Side-chain replacements in a minibinder against pullulanase

The target is pullulanase from Alteromonadaceae, possibly a single domain of the enzyme.

Target sequence: MALMLSGCSTPIKNYLEMTPRPDYANMYLVGNFTWWEVDNKYQLVNEFGYRYVADAQLIADGQPYEFKFIDKGWSAGTNCGYAFENKDKTLYEGQWVNANCFSGFENFQFTPEKSGKFRFVIDFQDSEYPRVTVNRL

Starting binder sequence: SQQERDRRNPPLIKPRLEAMKAKLIEKAQRLEAFRQAGEPNSPDAKIAMINYVLLSENYEKILARYEAAA

In silico complex, binder last:
């Protein structure tokens, strides 16, 4: 019982403080536009700091795309979906929402207004609640 | 109205549904290949099942909306 005795940290926050950060470059954007499969063209690329990106071509047909960020094994700590359904599930362009990297099936949703290339962003600076957005390029 | 917006884009929705269906058939074949190889519960087989279930749920939701708008 060598864990923090005086803190008010949550169980996930305690785990994160004791565990080295994963290599986020070993993660991928997946969604129904990737057939939920890992593909190297959707591997996360470090933009700067803790900010990672992947780009995808989307068609604006009025139907939402679902997505998340995973490692090849869908591992706890690198299986990142929305944190809170009522706040974080549905994204609009340029809106930042919170992620949870201990996700099961908490898939983000995004419906593009115009077809085109979109940059999906996940920023891991806060490892408990990484931030996610999507922007049209 | 939603039905009017859906009607404005039916050529884009139908090709997406057809591509999803073709991919689901491919994924079902991959799941069967794991069973025939004697590896139905390997880590790779479990990931293949996750991918199939997720895409199937996406497909059924989009198909239902498309058929309701037709």
């Amino acid at each position: 019982m060598a864990l923090m005795l005086s803190g008010c940290s949550t169980p996930i926050k305690n785990y994160l403080e004791m565990t080295p950060r994963p290599d986020y470059a070993n993660m991928y954007l997946v969604g129904n536009f990737t057939w939920w499969e890992v593909d190297n063209k959707y591997q996360l690329v470090n933009e700067f700091g803790y900010r990672y990106v992947a780009d995808a071509q989307l068609i604006a047909d009025g139907q939402p795309y679902e997505f998340k960020f995973i490692d090849k094994g869908w591992s706890a700590g690198t299986n990142c979906g929305y944190a809170f359904e009522n706040k974080d599930k549905t994204l609009y362009e340029g809106q930042w929402v919170n992620a949870n990297c201990f996700s099961g099936f908490e898939n983000f949703q995004f419906t593009p207004e115009k077809s085109g290339k979109f940059r999906f962003v996940i920023d891991f600076q806060d490892s408990e609640y990484p931030r996610v957005t999507v922007n049209r390029l | 109205s939603q039905q009017e917006r859906d009607r404005r884009n039916p050529p884009l929705i139908k090709p997406r549904l057809e591509a999803m269906k073709a991919k689901l058939i491919e994924k079902a074949q991959r799941l069967e290949a794991f069973r025939q190889a004697g590896e139905p519960n390997s880590p790779d087989a479990k990931i293949a099942m996750i991918n199939y279930v997720l895409l199937s749920e996406n497909y059924e939701k989009i198909l239902a909306r498309y058929e309701a708008a037709a």

All structures and changes in binding described here are computational predictions, not measurements.

The first candidate carries L to V at position 54, in helix 2; the binder is now predicted to bind the target much less readily. L54 rests against target W36, W74 and F105, whereas the shorter valine no longer reaches W74. Binder N51 also loses its hydrogen bond to the backbone of target W36. This aromatic cluster appears to need the reach of leucine.

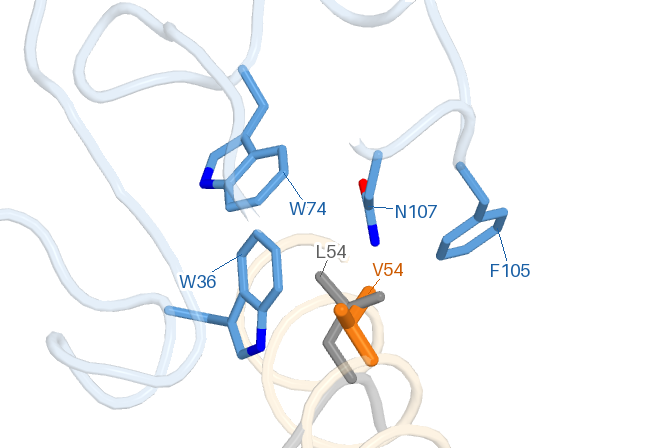
L to V at position 54 beside target W36, W74 and F105, with the old side chain gray, the new one orange and target residues blue. Dashes in these pictures mark polar contacts in a single prediction; a bond that most other predictions lack is treated as absent in the text.

Introducing L to Y at position 55, also in helix 2, should make binding far weaker. L55 lies against target N32, W35 and W36, but with tyrosine the binder cannot be placed on the target with confidence. The larger ring may not fit this space.

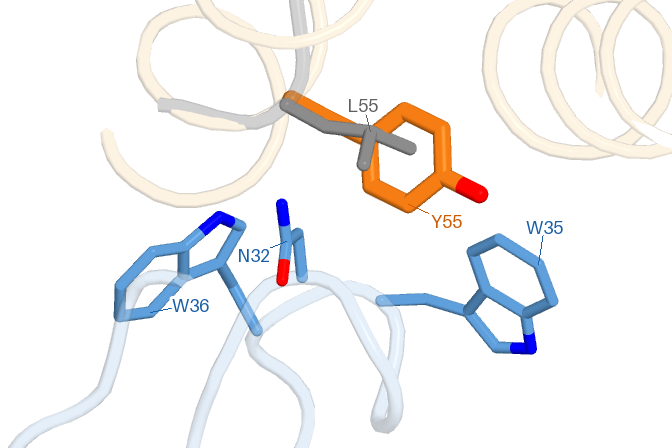
L to Y at position 55, laid onto the parent pose, with target N32, W35 and W36.

The next replacement is I to K at position 47, in helix 2: predicted binding worsens sharply. I47 covers target G73 and W74. Lysine keeps the W74 contact and hydrogen-bonds to the backbone of target K72, but leaves G73. Although binder R30 gains a salt bridge to target E37, the polar gains apparently cannot make up for losing a branched hydrophobic group.

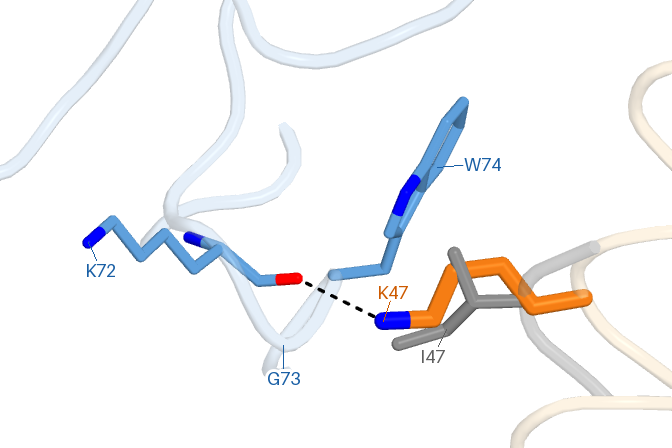
I to K at position 47 with target K72, G73 and W74.

With R to F at position 16, in helix 1, the binder is expected to bind much less readily. R16 forms a salt bridge with target D61 and both touches and hydrogen-bonds to target Y65. Phenylalanine offers neither charge nor a hydrogen-bond donor, which may be why this candidate has no reliable bound arrangement.

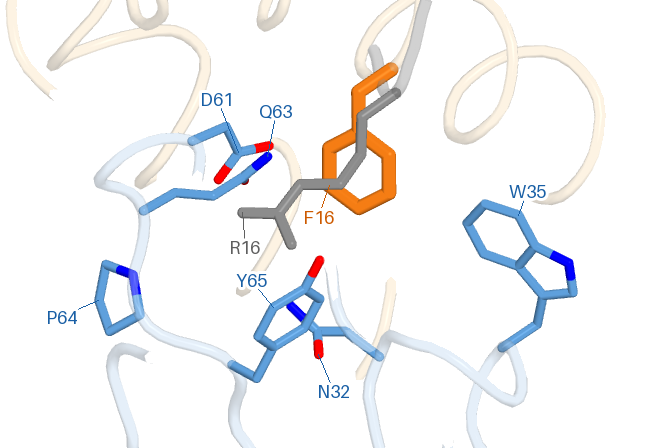
R to F at position 16 with target D61, Q63, P64 and Y65.

Adding N to Q at position 51, in helix 2, should make binding tighter. Both amides lie against target W36 and hydrogen-bond to its backbone, but glutamine also touches target E37. Its extra methylene probably extends the packing without sacrificing the polar contact. This candidate becomes the parent sequence.

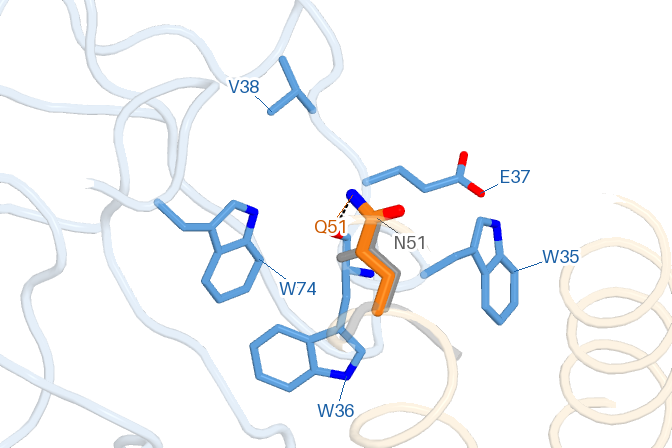
N to Q at position 51 with target W35, W36 and E37.

For P to E at position 40, predicted binding holds at about the level of the parent sequence. Neither residue in this binder loop makes a lasting contact with the target, consistent with the tolerance of a new charge. The replacement is not kept.

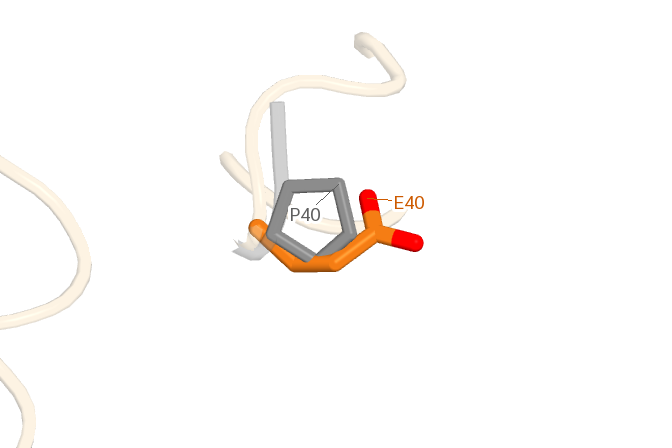
P to E at position 40, with no target residue near enough to be drawn.

Given P to L at position 10, in helix 1, the binder is predicted to bind more readily. Neither side chain steadily touches the target. Elsewhere, binder R16 gains a hydrogen bond to the backbone of target P64, while binder K61 loses its salt bridge to target E66. Leucine suits a helix better than proline, so the benefit may come indirectly from the shape or stability of helix 1. The parent sequence now carries both L10 and Q51.

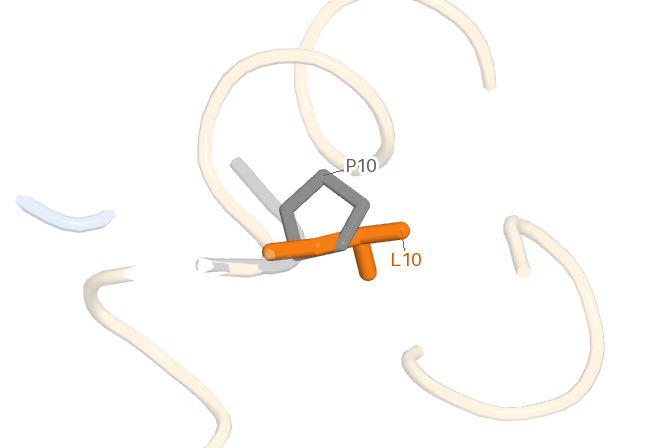
P to L at position 10, with no target residue close enough to be shown.

Making the replacement R to N at position 65, in helix 2, should leave binding about the same. The arginine hydrogen-bonds to target Q63 and the backbone of target G62, and asparagine keeps only the Q63 bond. The G62 contact therefore seems dispensable. The parent sequence is unchanged.

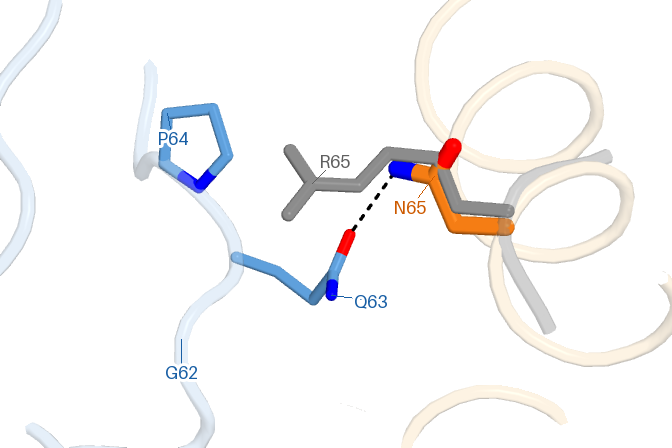
R to N at position 65 with target G62, Q63 and P64.

The replacement considered next is M to V at position 20, in helix 1: computed binding worsens. Both residues only graze target W35, so direct contact does not explain the result. Binder A19 loses contact with target W35, binder N58 its hydrogen bond to target E66, and binder I62 its packing against target Q63, although binder K61 and R65 gain contacts. Valine, a poorer helix former, may disturb how the helices sit.

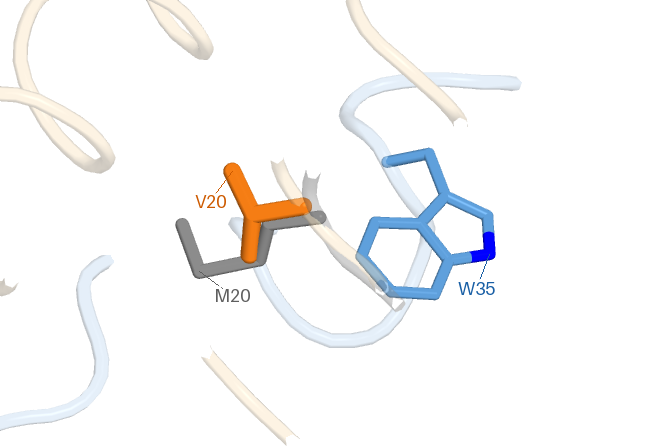
M to V at position 20 with target W35.

Carrying K to M at position 27, in helix 1, the binder is expected to bind about as before. Methionine preserves the packing against target W35 but gives up the hydrogen bond to its backbone and the salt bridge to target E37. Binder K23 and R30 pair with E37 instead, and binder K61 with target E66, which may compensate. The parent sequence retains K27.

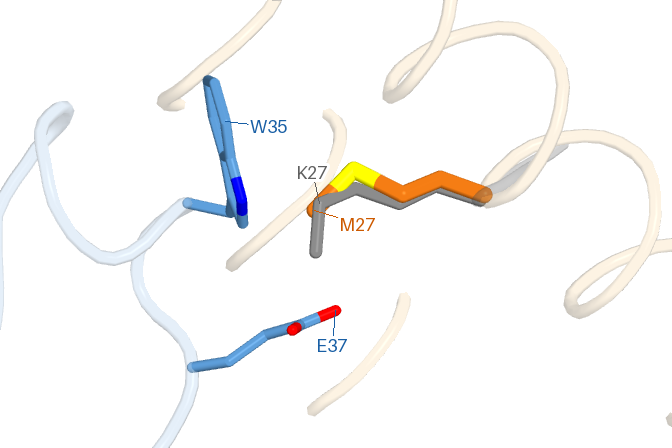
K to M at position 27 with target W35 and E37.

Introducing Q to W at position 51 should make binding weaker. Tryptophan still lies against target W36 and E37 but loses the hydrogen bond to the W36 backbone. Binder I50 gains contact with target F105, while binder A19 leaves target W35. Since asparagine and glutamine both make that hydrogen bond, a well-placed amide seems to matter more here than bulk.

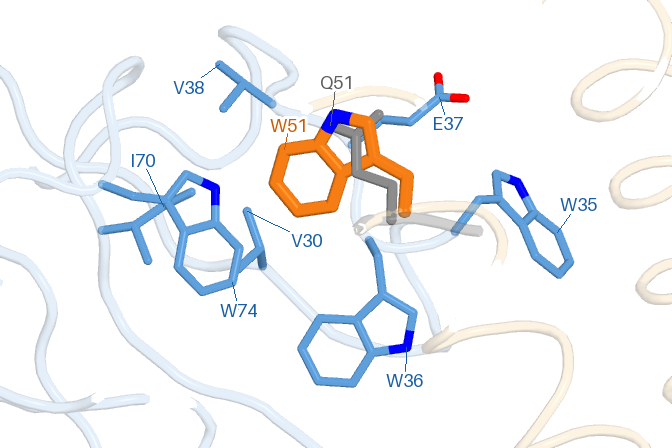
Q to W at position 51 with target W35, W36, E37 and W74.

With K to F at position 61, in helix 2, predicted binding holds roughly steady. In the parent sequence this lysine hardly reaches target E66, and phenylalanine settles against target P64 instead. The new contact brings no clear benefit, and the replacement is not adopted.

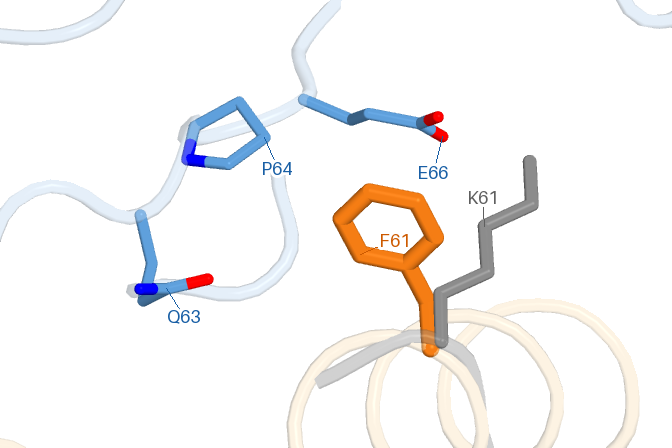
K to F at position 61 with target Q63, P64 and E66.

Another candidate carries R to I at position 16; the binder is now predicted to bind less readily. Arginine's salt bridge to target D61, hydrogen bond to the target P64 backbone and packing against target Y65 give way to a marginal contact with D61. Binder D6 also loses its hydrogen bond to target Q63, though binder R65 gains packing there. Isoleucine probably lacks both the reach and the charge for this site.

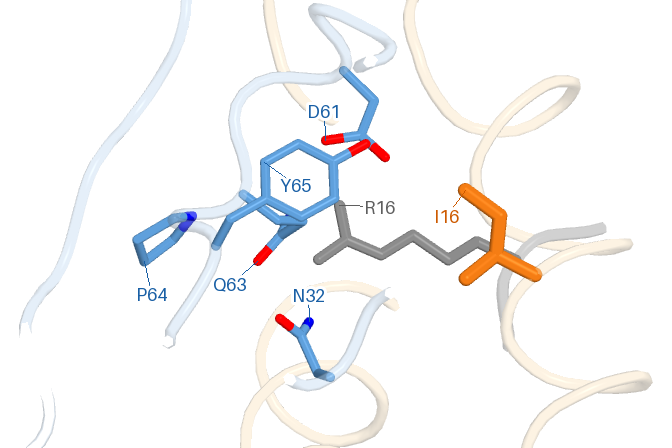
R to I at position 16 with target D61, P64 and Y65.

Adding I to F at position 13, in helix 1, should make binding weaker. Both side chains rest on target D61 and Q63, and binder R16 and R65 even gain contacts with Q63. The contacts do not account for the decline, though the rigid ring may fit this loop less well.

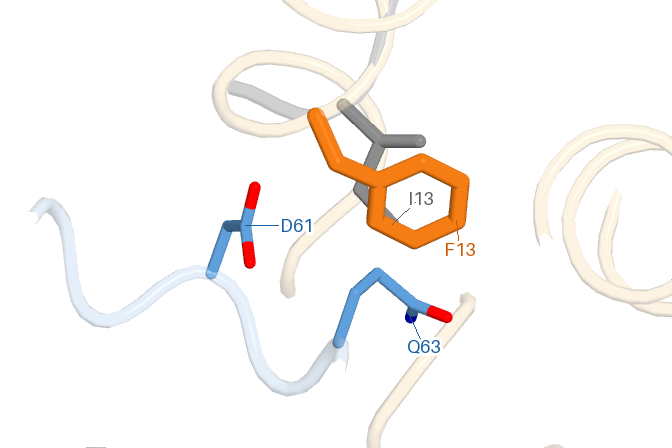
I to F at position 13 with target D61 and Q63.

In the case of R to V at position 16, computed binding worsens. Valine only brushes target D61, and arginine's interactions with target D61, P64 and Y65 are lost. Together with phenylalanine and isoleucine, this suggests that a hydrophobic group cannot stand in for the long, positively charged side chain.

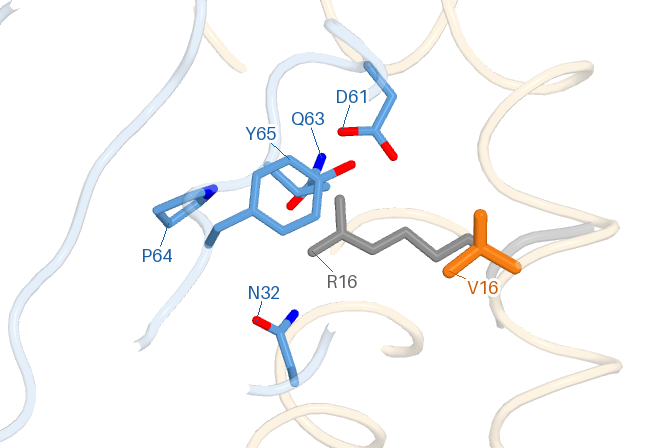
R to V at position 16 with target D61, P64 and Y65.

With I to A at position 62, in helix 2, the binder is expected to bind much as before. Alanine gives up most of the packing against target Q63. Among other shifts, binder R16 trades its hydrogen bond to target P64 for packing against target I59 and D61, and binder K61 regains its salt bridge to target E66. These may offset the loss. The parent sequence keeps I62.

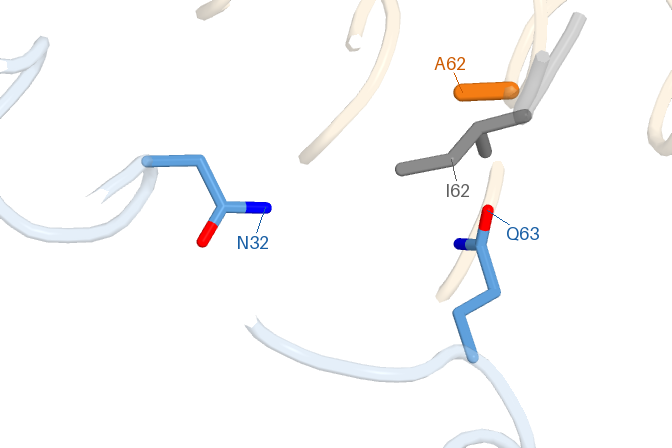
I to A at position 62 with target N32 and Q63.

Introducing K to I at position 23, in helix 1, should make little difference to binding. Either residue lies against target W35, suggesting that nonpolar carbon matters more here than charge. Binder R30 and R65 gain contacts, while binder R16 loses its hydrogen bond to target P64. The replacement is not carried forward.

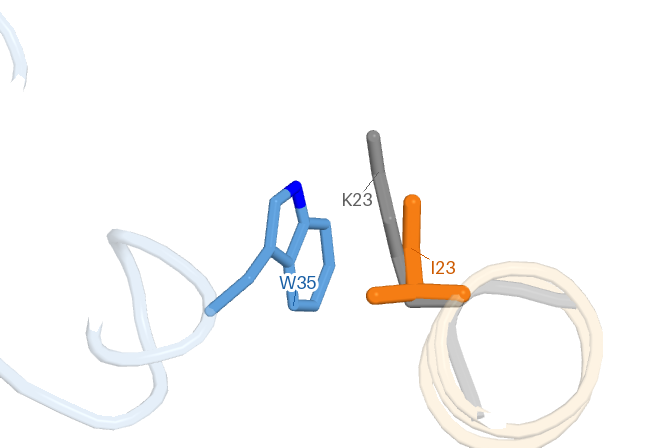
K to I at position 23 with target W35.

The best design combines N to Q at position 51 with P to L at position 10. It has a confidently modelled interface and is predicted to bind far better than the starting binder.

Final binder sequence: SQQERDRRNLPLIKPRLEAMKAKLIEKAQRLEAFRQAGEPNSPDAKIAMIQYVLLSENYEKILARYEAAA

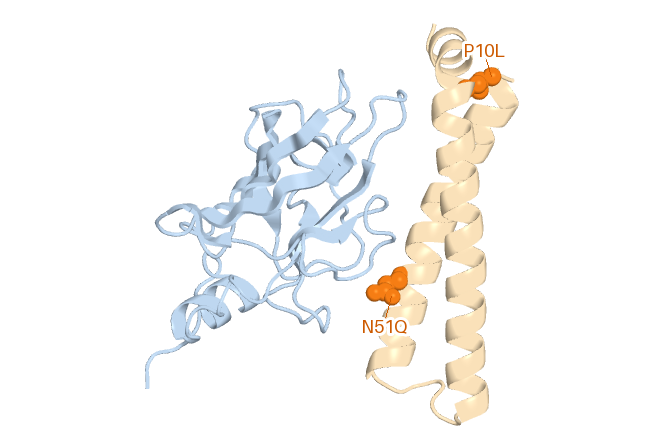
The final complex, with the target pale blue, the binder pale orange and the side chains that differ from the start as orange spheres.

The predictions favor a binder that covers the target's aromatic loop residues W35, W36, W74 and F105 with aliphatic side chains of suitable size: isoleucine at binder position 47 and leucine at 54 and 55. Among these, glutamine is preferred at 51, where it hydrogen-bonds to the target W36 backbone and reaches target E37. Around target D61 to Y65, the predictions favor arginine at binder position 16 and isoleucine at 13. With little or no direct contact, leucine is preferred to proline at 10, and methionine to valine at 20.

They disfavor shortening binder L54, placing lysine at 47, putting hydrophobic residues at 16, and using aromatic rings at 13, 51 or 55. Binder positions 23, 27, 40, 61, 62 and 65 each tolerate the one replacement tried, without a clear predicted gain.